Side-chain replacements in a nanobody directed at DhaM

A protein surface that mixes hydrocarbon with amide groups sets a binder two chemical tasks: to cover the nonpolar side chains, and to compensate any polar group that it cuts off from water. The site studied here, on the dihydroxyacetone kinase phosphoryl donor subunit DhaM from Kallipyga, was of this kind, a largely helical patch of leucine, methionine and valine interspersed with glutamines. All structures and binding effects described here were predicted by computation, and none was measured in the laboratory.

The target sequence was: MVEFLILSHSKNLAQGVKELAEQMAPDVPIQAIGGDSEGNLGSDGEKIIQAISQAGPEGLFVLFDMGSSMMNAQMALEMADPEVQDRVFLADLPLVEGAVQTAVMAQGGDDFQALKAYAQENKAGKLF

The starting nanobody, a single antibody variable domain, was: EVQLVESGGGLVQAGGSLRLSCVASGIDLNGHGLAWYRQPPGNERDWVATILLESKAYADSVKGRFTVSRDNAKNTLYLQMNSLEPEDTATYYCWDFWLDIWGQGTLVTVSS

In silico complex, binder last:
């Protein structure tokens, strides 16, 4: 099953989005990373790097809200091994609605390529 | 007033079928994320099925036997339950994800 990573500047926002998606898609593996290493508003670059480097063979679908979390994820992906880069996708979707919709798709049996196609058709315009 | 009202529950023999309905009033369900949950006697609510736009998902215990669907013209969510087993005995609830509202539940009893 595709794995999910939810990134935010806010610990509470990342966790809340994970909880909402789990109500509609309870078996989808979702990791939430929000805030800095102390749980304050910010980004934990090392934790993001670790999560991306550990992407499983079925793919890691990454949702994010804004700013430095996105930039940290993009940097982590660029530094990762080529095999890892092929298994990770940074989804340009609205964070809350996009996470719930794609988690339901994954729960229903859609694979990584299907999720990527959905994101490409429904871009929020957050990636430069 | 916004309400979800489940119906179609009852007593059925193992191997039988039932169709549950969840009719919404006071709101148009079109575009809403909707789910069925069930609460077996003496247990917590368990997720059964989700419908969001064209996407459908099912718990492993019901996959292949249950089908979720909706009729936007009738403002109704359905759960078709086939090949029922005694373990399917529960109160079934519909839930609107967007509004975080539940119906009152409809009891399904599956006897051997």
């Amino acid at each position: 099953m595709v794995e999910f990573l939810i990134l935010s500047h806010s610990k509470n926002l990342a966790q809340g989005v994970k909880e909402l998606a789990e109500q509609m898609a309870p078996d989808v593996p979702i990791q939430a990373i929000g805030g800095d290493s102390e749980g304050n508003l910010g980004s934990d670059g090392e934790k993001i790097i670790q999560a991306i480097s550990q992407a499983g063979p079925e793919g890691l679908f990454v949702l994010f809200d804004m700013g430095s979390s996105m930039m940290n994820a993009q940097m982590a992906l660029e530094m990762a091994d080529p095999e890892v880069q092929d298994r990770v996708f940074l989804a340009d979707l609205p964070l809350v609605e996009g996470a719930v919709q794609t988690a339901v798709m994954a729960q229903g049996g859609d694979d990584f390529q299907a999720l990527k196609a959905y994101a490409q058709e429904n871009k929020a315009g957050k990636l430069f | 007033e916004v309400q979800l009202v489940e119906s179609g529950g009852g007593l059925v023999q193992a191997g039988g079928s039932l169709r549950l309905s969840c009719v919404a009033s006071g709101i148009d369900l079109n575009g809403h994320g909707l789910a069925w949950y069930r609460q077996p006697p003496g247990n917590e609510r368990d997720w059964v099925a989700t419908i969001l736009l064209e996407s459908k998902a099912y718990a492993d215990s019901v996959k292949g036997r249950f089908t979720v669907s909706r009729d936007n013209a009738k403002n109704t969510l359905y759960l078709q339950m086939n090949s029922l087993e005694p373990e399917d005995t529960a109160t079934y609830y519909c839930w609107d994800f967007w509004l975080d509202i539940w119906g009152q539940g409809t009891l399904v009893t599956v006897s051997s």

Residues were numbered sequentially along each chain, without an antibody numbering scheme. In the starting model, the binder's framework supplied Tyr37, hydrogen-bonded to the backbone of target Gln23, and Trp47, resting on target Pro26 and Gln107. In the binder's CDR2 loop, Thr50 bonded to the backbone of target Met24, Leu52 lay across target Val100, Gln101 and Val104, Ser55 bonded to that same glutamine, and Ala57 met target Gln107. From CDR3, Trp95 covered target Gln23 and Met24, and Phe97 covered target Leu20, Met24 and Val100. In each round a script altered the best design so far, here called the template, and the variant was compared with it.

With the replacement T50S, made in the first round, the binder was predicted to bind the target more strongly. Serine at this CDR2 position kept the threonine's hydrogen bond to the backbone of target Met24 and its packing on that residue, while giving up contact with target Val104. The two side chains differ by a methyl group, so the gain suggested a confined space in which the smaller one sat more comfortably. The variant became the template.

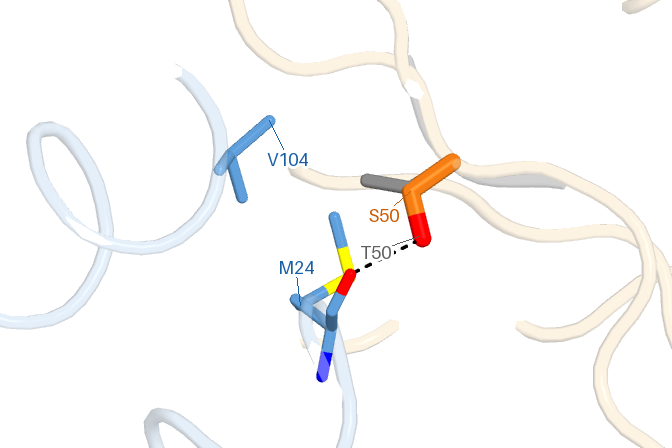
T50S beside target Met24 and Val104, with the old side chain in gray, the new one in orange and target residues in blue. Dashes in these pictures mark polar contacts in a single prediction; a bond that most other predictions lack is treated as absent in the text.

A57G, when placed in the template, shifted predicted binding unfavorably. The binder's alanine had rested against target Gln107, whereas glycine only grazed Gln107 and Gly108. A new contact between binder Ser55 and target Met105 did not compensate. The methyl group probably filled useful space, and glycine may also have loosened the backbone. Alanine was retained.

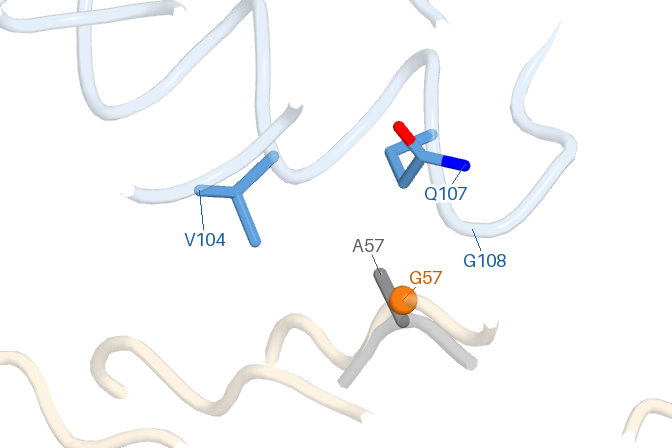
A57G with target Val104, Gln107 and Gly108.

The L34I+S50T+K56I+W98F variant lost computed affinity. Binder positions 34 and 56 remained at the margins of target Met24 and Gly108, respectively, and position 98 made no lasting contact with either side chain. The restored Thr50 regained its packing on target Val104. This reversal of the first round could have contributed to the loss, but the other replacements were not separated from it. None was kept.

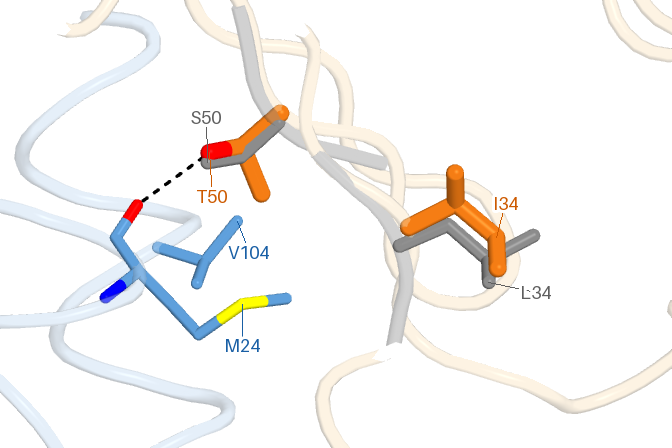
S50T and L34I with target Met24 and Val104.

When K56R was assessed, the modelled binder performed much like the template. Lysine and arginine at this CDR2 position both merely brushed target Gly108. An exchange of one long, positively charged side chain for another at the edge of the interface evidently mattered little, and the template was left unchanged.

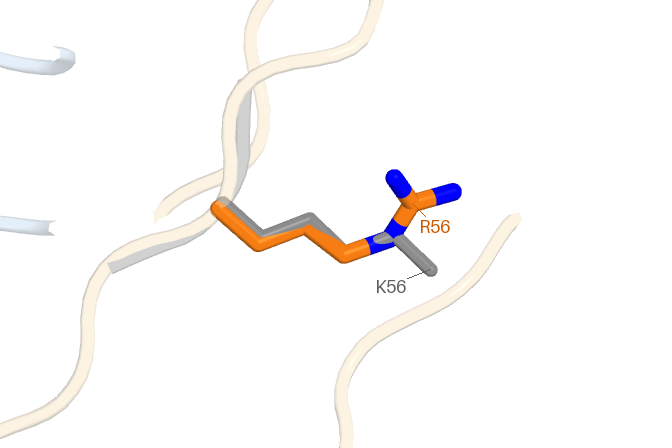
K56R, with no target residue near enough to be drawn.

G33K, in the binder's CDR1, greatly weakened predicted binding. The glycine had made only glancing contact with target Met24, and the lysine variant could not be placed on the target with confidence. A plausible reading was that the glycine left room for the target, room that a long, charged side chain would invade near nonpolar residues. Glycine stayed.

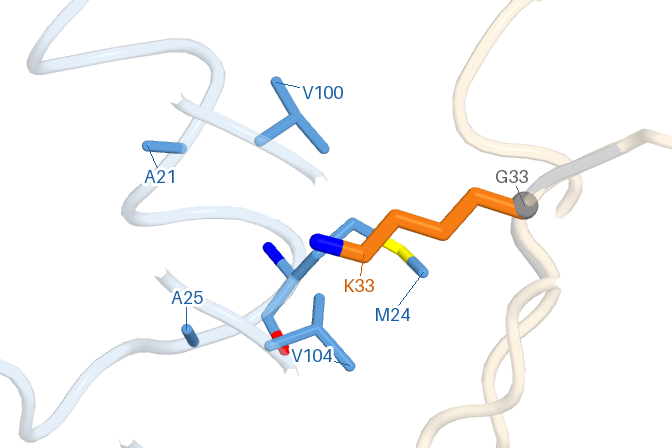
G33K, overlaid on the earlier design's pose, with target Ala21, Met24, Ala25, Val100 and Val104.

Edited by F97W, the binder was expected to bind less strongly. Tryptophan in CDR3 kept the phenylalanine's packing on target Met24 and Val100, but exchanged packing on target Leu20 for a hydrogen bond to its backbone. The larger ring may have fitted this nonpolar patch less well, at a cost that the new bond did not repay. The replacement was discarded.

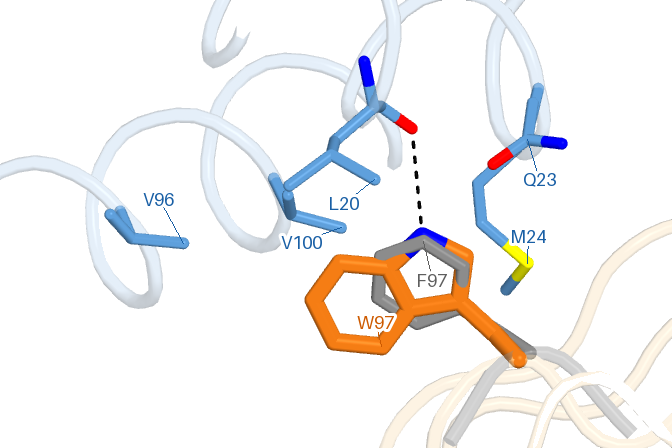
F97W with target Leu20, Gln23, Met24, Val96 and Val100.

Introducing S55V into the template shifted computed binding sharply for the worse. The binder's serine had formed a hydrogen bond with target Gln101, and no reliable complex emerged with valine. Valine has no hydroxyl to offer the glutamine amide and is also bulkier, so lost bonding, crowding or both could have been responsible. Serine was kept.

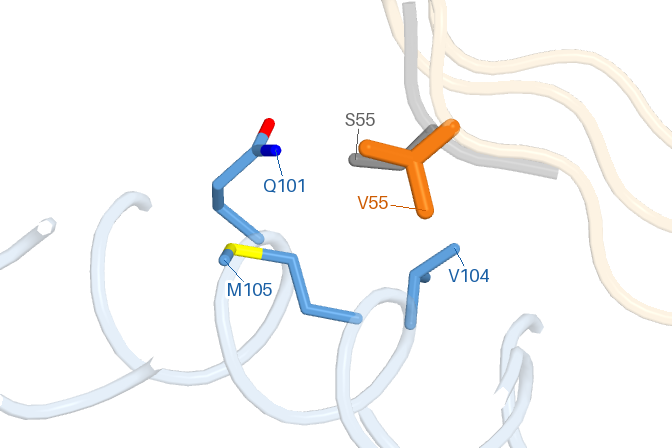
S55V with target Gln101, Val104 and Met105.

The L52N variant gained predicted affinity. Leucine in CDR2 had packed on target Val100, Gln101 and Val104. Asparagine kept the contact with Val104, released Val100 and formed a hydrogen bond to Gln101, against which the neighboring binder Leu53 now also packed. Being similar to leucine in size but ending in an amide, asparagine probably gave the glutamine a more suitable partner than hydrocarbon had. This variant became the template.

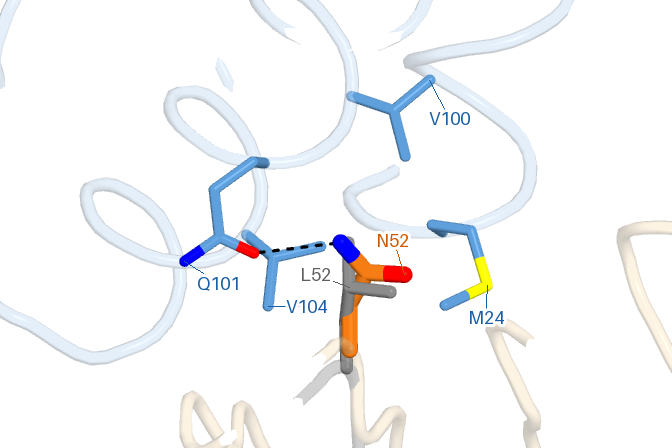
L52N with target Met24, Val100, Gln101 and Val104.

The combination G31F+L34A+K56M+F97L was assessed next, and in the prediction it outperformed the template. Binder position 31 still had no stable contact with the target, and positions 34 and 56 stayed peripheral. Leu97 retained only target Val100 from the phenylalanine's former partners. Elsewhere, binder Tyr37 gained packing on target Gln23 and binder Asn52 on target Met24, while binder Leu53 lost its packing on target Gln101. The binder may have settled slightly differently, but no single replacement could be credited. All four were carried forward in the new template.

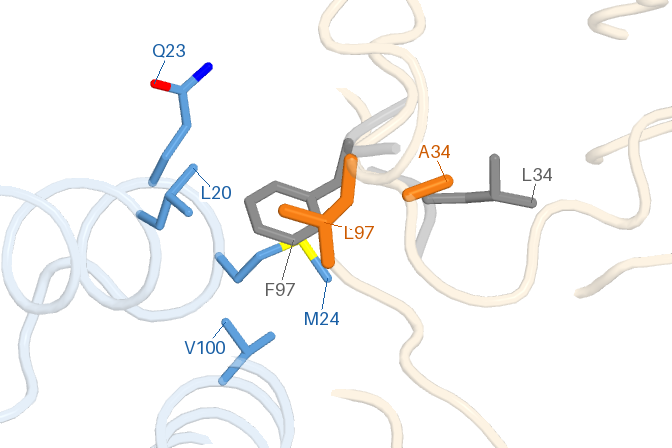
F97L and L34A with target Leu20, Gln23, Met24 and Val100.

A35Y+S50W+S55W+W95S in the binder severely weakened modelled binding, and the variant had no dependable placement on the target. Large rings replaced the binder's Ala35, near target Met24, and both hydrogen-bonding serines, while the tryptophan covering target Gln23 and Met24 shrank to serine. Crowding, lost bonds and lost packing were all plausible and could not be told apart. The set was rejected.

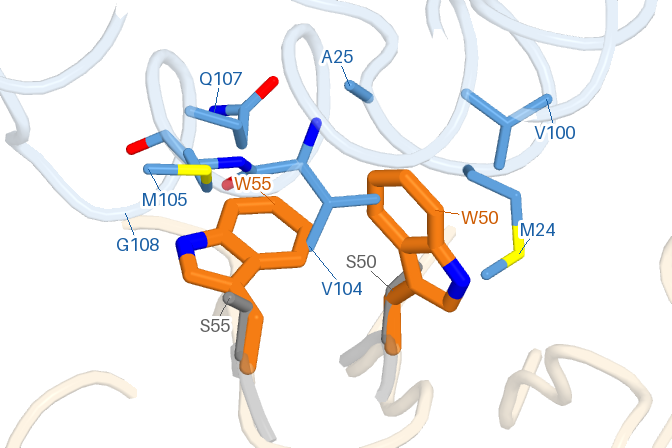
S55W and S50W, overlaid on the earlier design's pose, with target Met24, Ala25, Val100, Val104, Met105, Gln107 and Gly108.

With S50F alone, the binder was predicted to bind far less strongly. Serine had both packed on target Met24 and bonded to its backbone, whereas phenylalanine yielded no trustworthy complex. The ring removed the hydroxyl and added much bulk. Together with the preference for serine over threonine, this pointed to a tight space suited to a small polar side chain, and serine was retained.

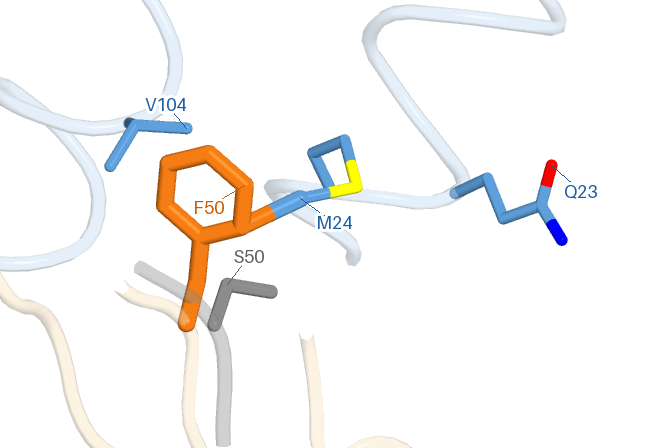
S50F with target Gln23, Met24 and Val104.

L29Y+A34P+N52L+M56R, when placed in the template, moved predicted binding strongly in the unfavorable direction. Binder position 29 remained out of steady contact, and positions 34 and 56 remained marginal. Leu52 recovered its earlier packing but lost the hydrogen bond to target Gln101 and the contact with target Met24, and binder Tyr37 ceased to pack on target Gln23. The missing bond may have contributed, as may proline's constraint on the CDR1 backbone, but neither was isolated here. The template stood.

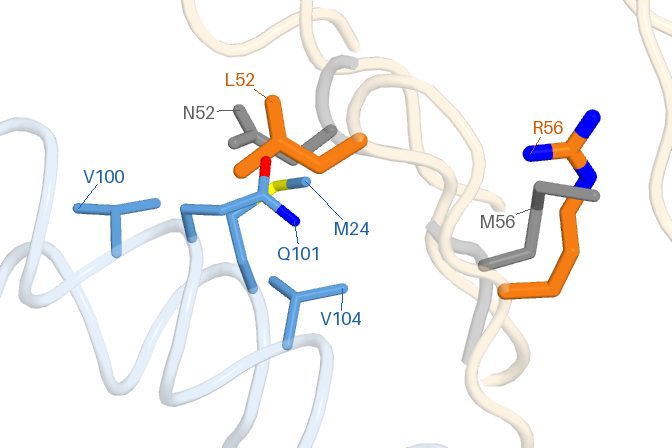
N52L and M56R with target Met24, Val100, Gln101 and Val104.

The L53G variant kept roughly the same computed affinity. In this template the CDR2 leucine only skimmed target Gln101, and glycine did likewise. The side chain therefore seemed to contribute little, although its removal brought no advantage and was not adopted.

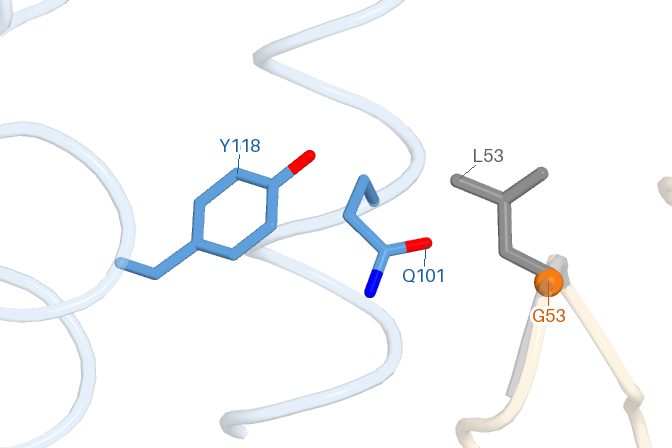
L53G with target Gln101 and Tyr118.

On assessment of W95R, the modelled binder fell far short of the template. The CDR3 tryptophan had lain against target Gln23 and Met24, and with arginine the binding arrangement became uncertain. A flexible, charged side chain was presumably a poor substitute for a broad, rigid ring beside the nonpolar methionine. Tryptophan was kept.

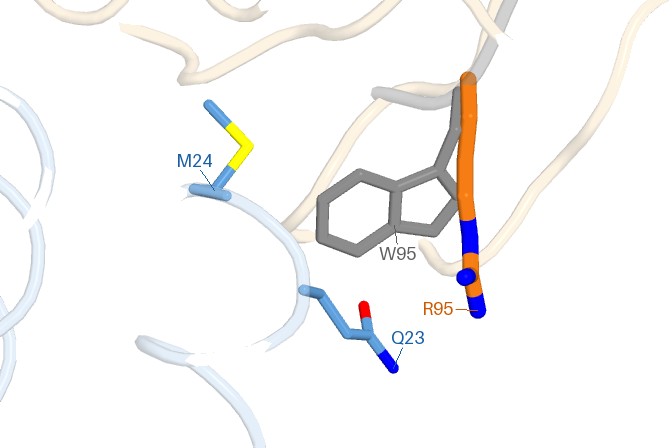
W95R with target Gln23 and Met24.

A57L in the binder's CDR2 markedly weakened predicted binding. Leucine kept the alanine's contact with target Gln107 and also reached target Ala25 and Val104, while binder Leu53 regained packing on target Gln101. Binder Trp47, however, lost its contact with target Gln107. The larger side chain may have disturbed the fit of its neighbors despite making more contacts itself. Since glycine had also fared worse, alanine appeared well matched to the space, and it remained.

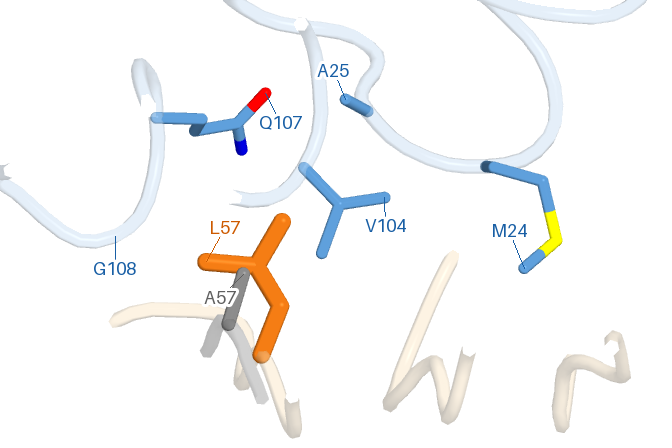
A57L with target Met24, Ala25, Val104, Gln107 and Gly108.

Edited by A34K+L53Y+A57H+L97Y, the binder was expected to bind much less strongly, and no convincing complex was obtained. Every replacement enlarged a side chain, including those of binder Ala57, against target Gln107, and binder Leu97, against target Val100. The loss agreed with earlier results for added bulk at those positions, but could not be assigned to any one change. The variant was discarded.

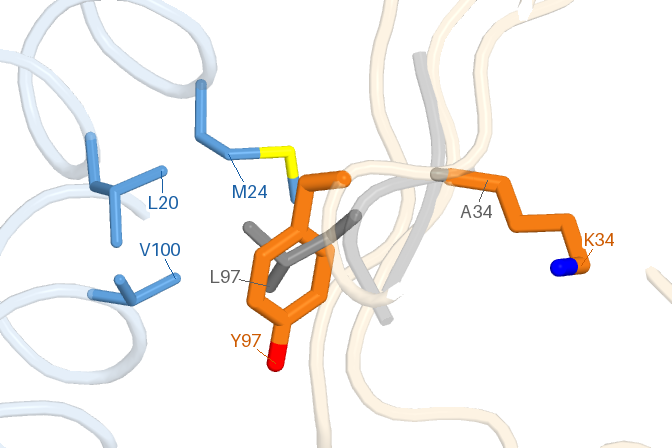
L97Y and A34K, overlaid on the earlier design's pose, with target Leu20, Met24 and Val100.

The best design overall thus carried G31F+L34A+T50S+L52N+K56M+F97L. It was predicted to bind far better than the starting nanobody, and its interface was modelled with confidence.

Its sequence was: EVQLVESGGGLVQAGGSLRLSCVASGIDLNFHGAAWYRQPPGNERDWVASINLESMAYADSVKGRFTVSRDNAKNTLYLQMNSLEPEDTATYYCWDLWLDIWGQGTLVTVSS

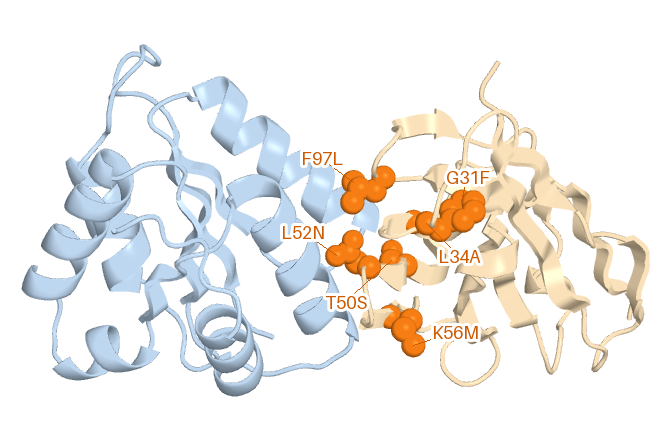
The whole final complex, with the target in pale blue, the binder in pale orange and the side chains that differ from the start as orange spheres.

Taken together, the predictions favored close fit and well-placed polar groups over sheer extent of contact. Around target Met24 they favored a small hydroxyl side chain, serine, at binder position 50 to bond with the backbone, and the broad ring of tryptophan at 95. Target Gln101 was best served by asparagine at binder position 52 and serine at 55, and target Gln107 by alanine at 57. Binder Tyr37 and Trp47 kept their contacts with target Gln23 and with target Pro26 and Gln107, respectively, although neither was varied. At binder position 97, a nonpolar side chain smaller than tryptophan appeared to suit target Val100, but leucine was tested only alongside other replacements. Binder positions 53 and 56 tolerated the single replacements tried. The predictions argued against lysine in place of binder Gly33, bulk at 50, valine at 55, arginine at 95, and either shrinking or enlarging the alanine at 57.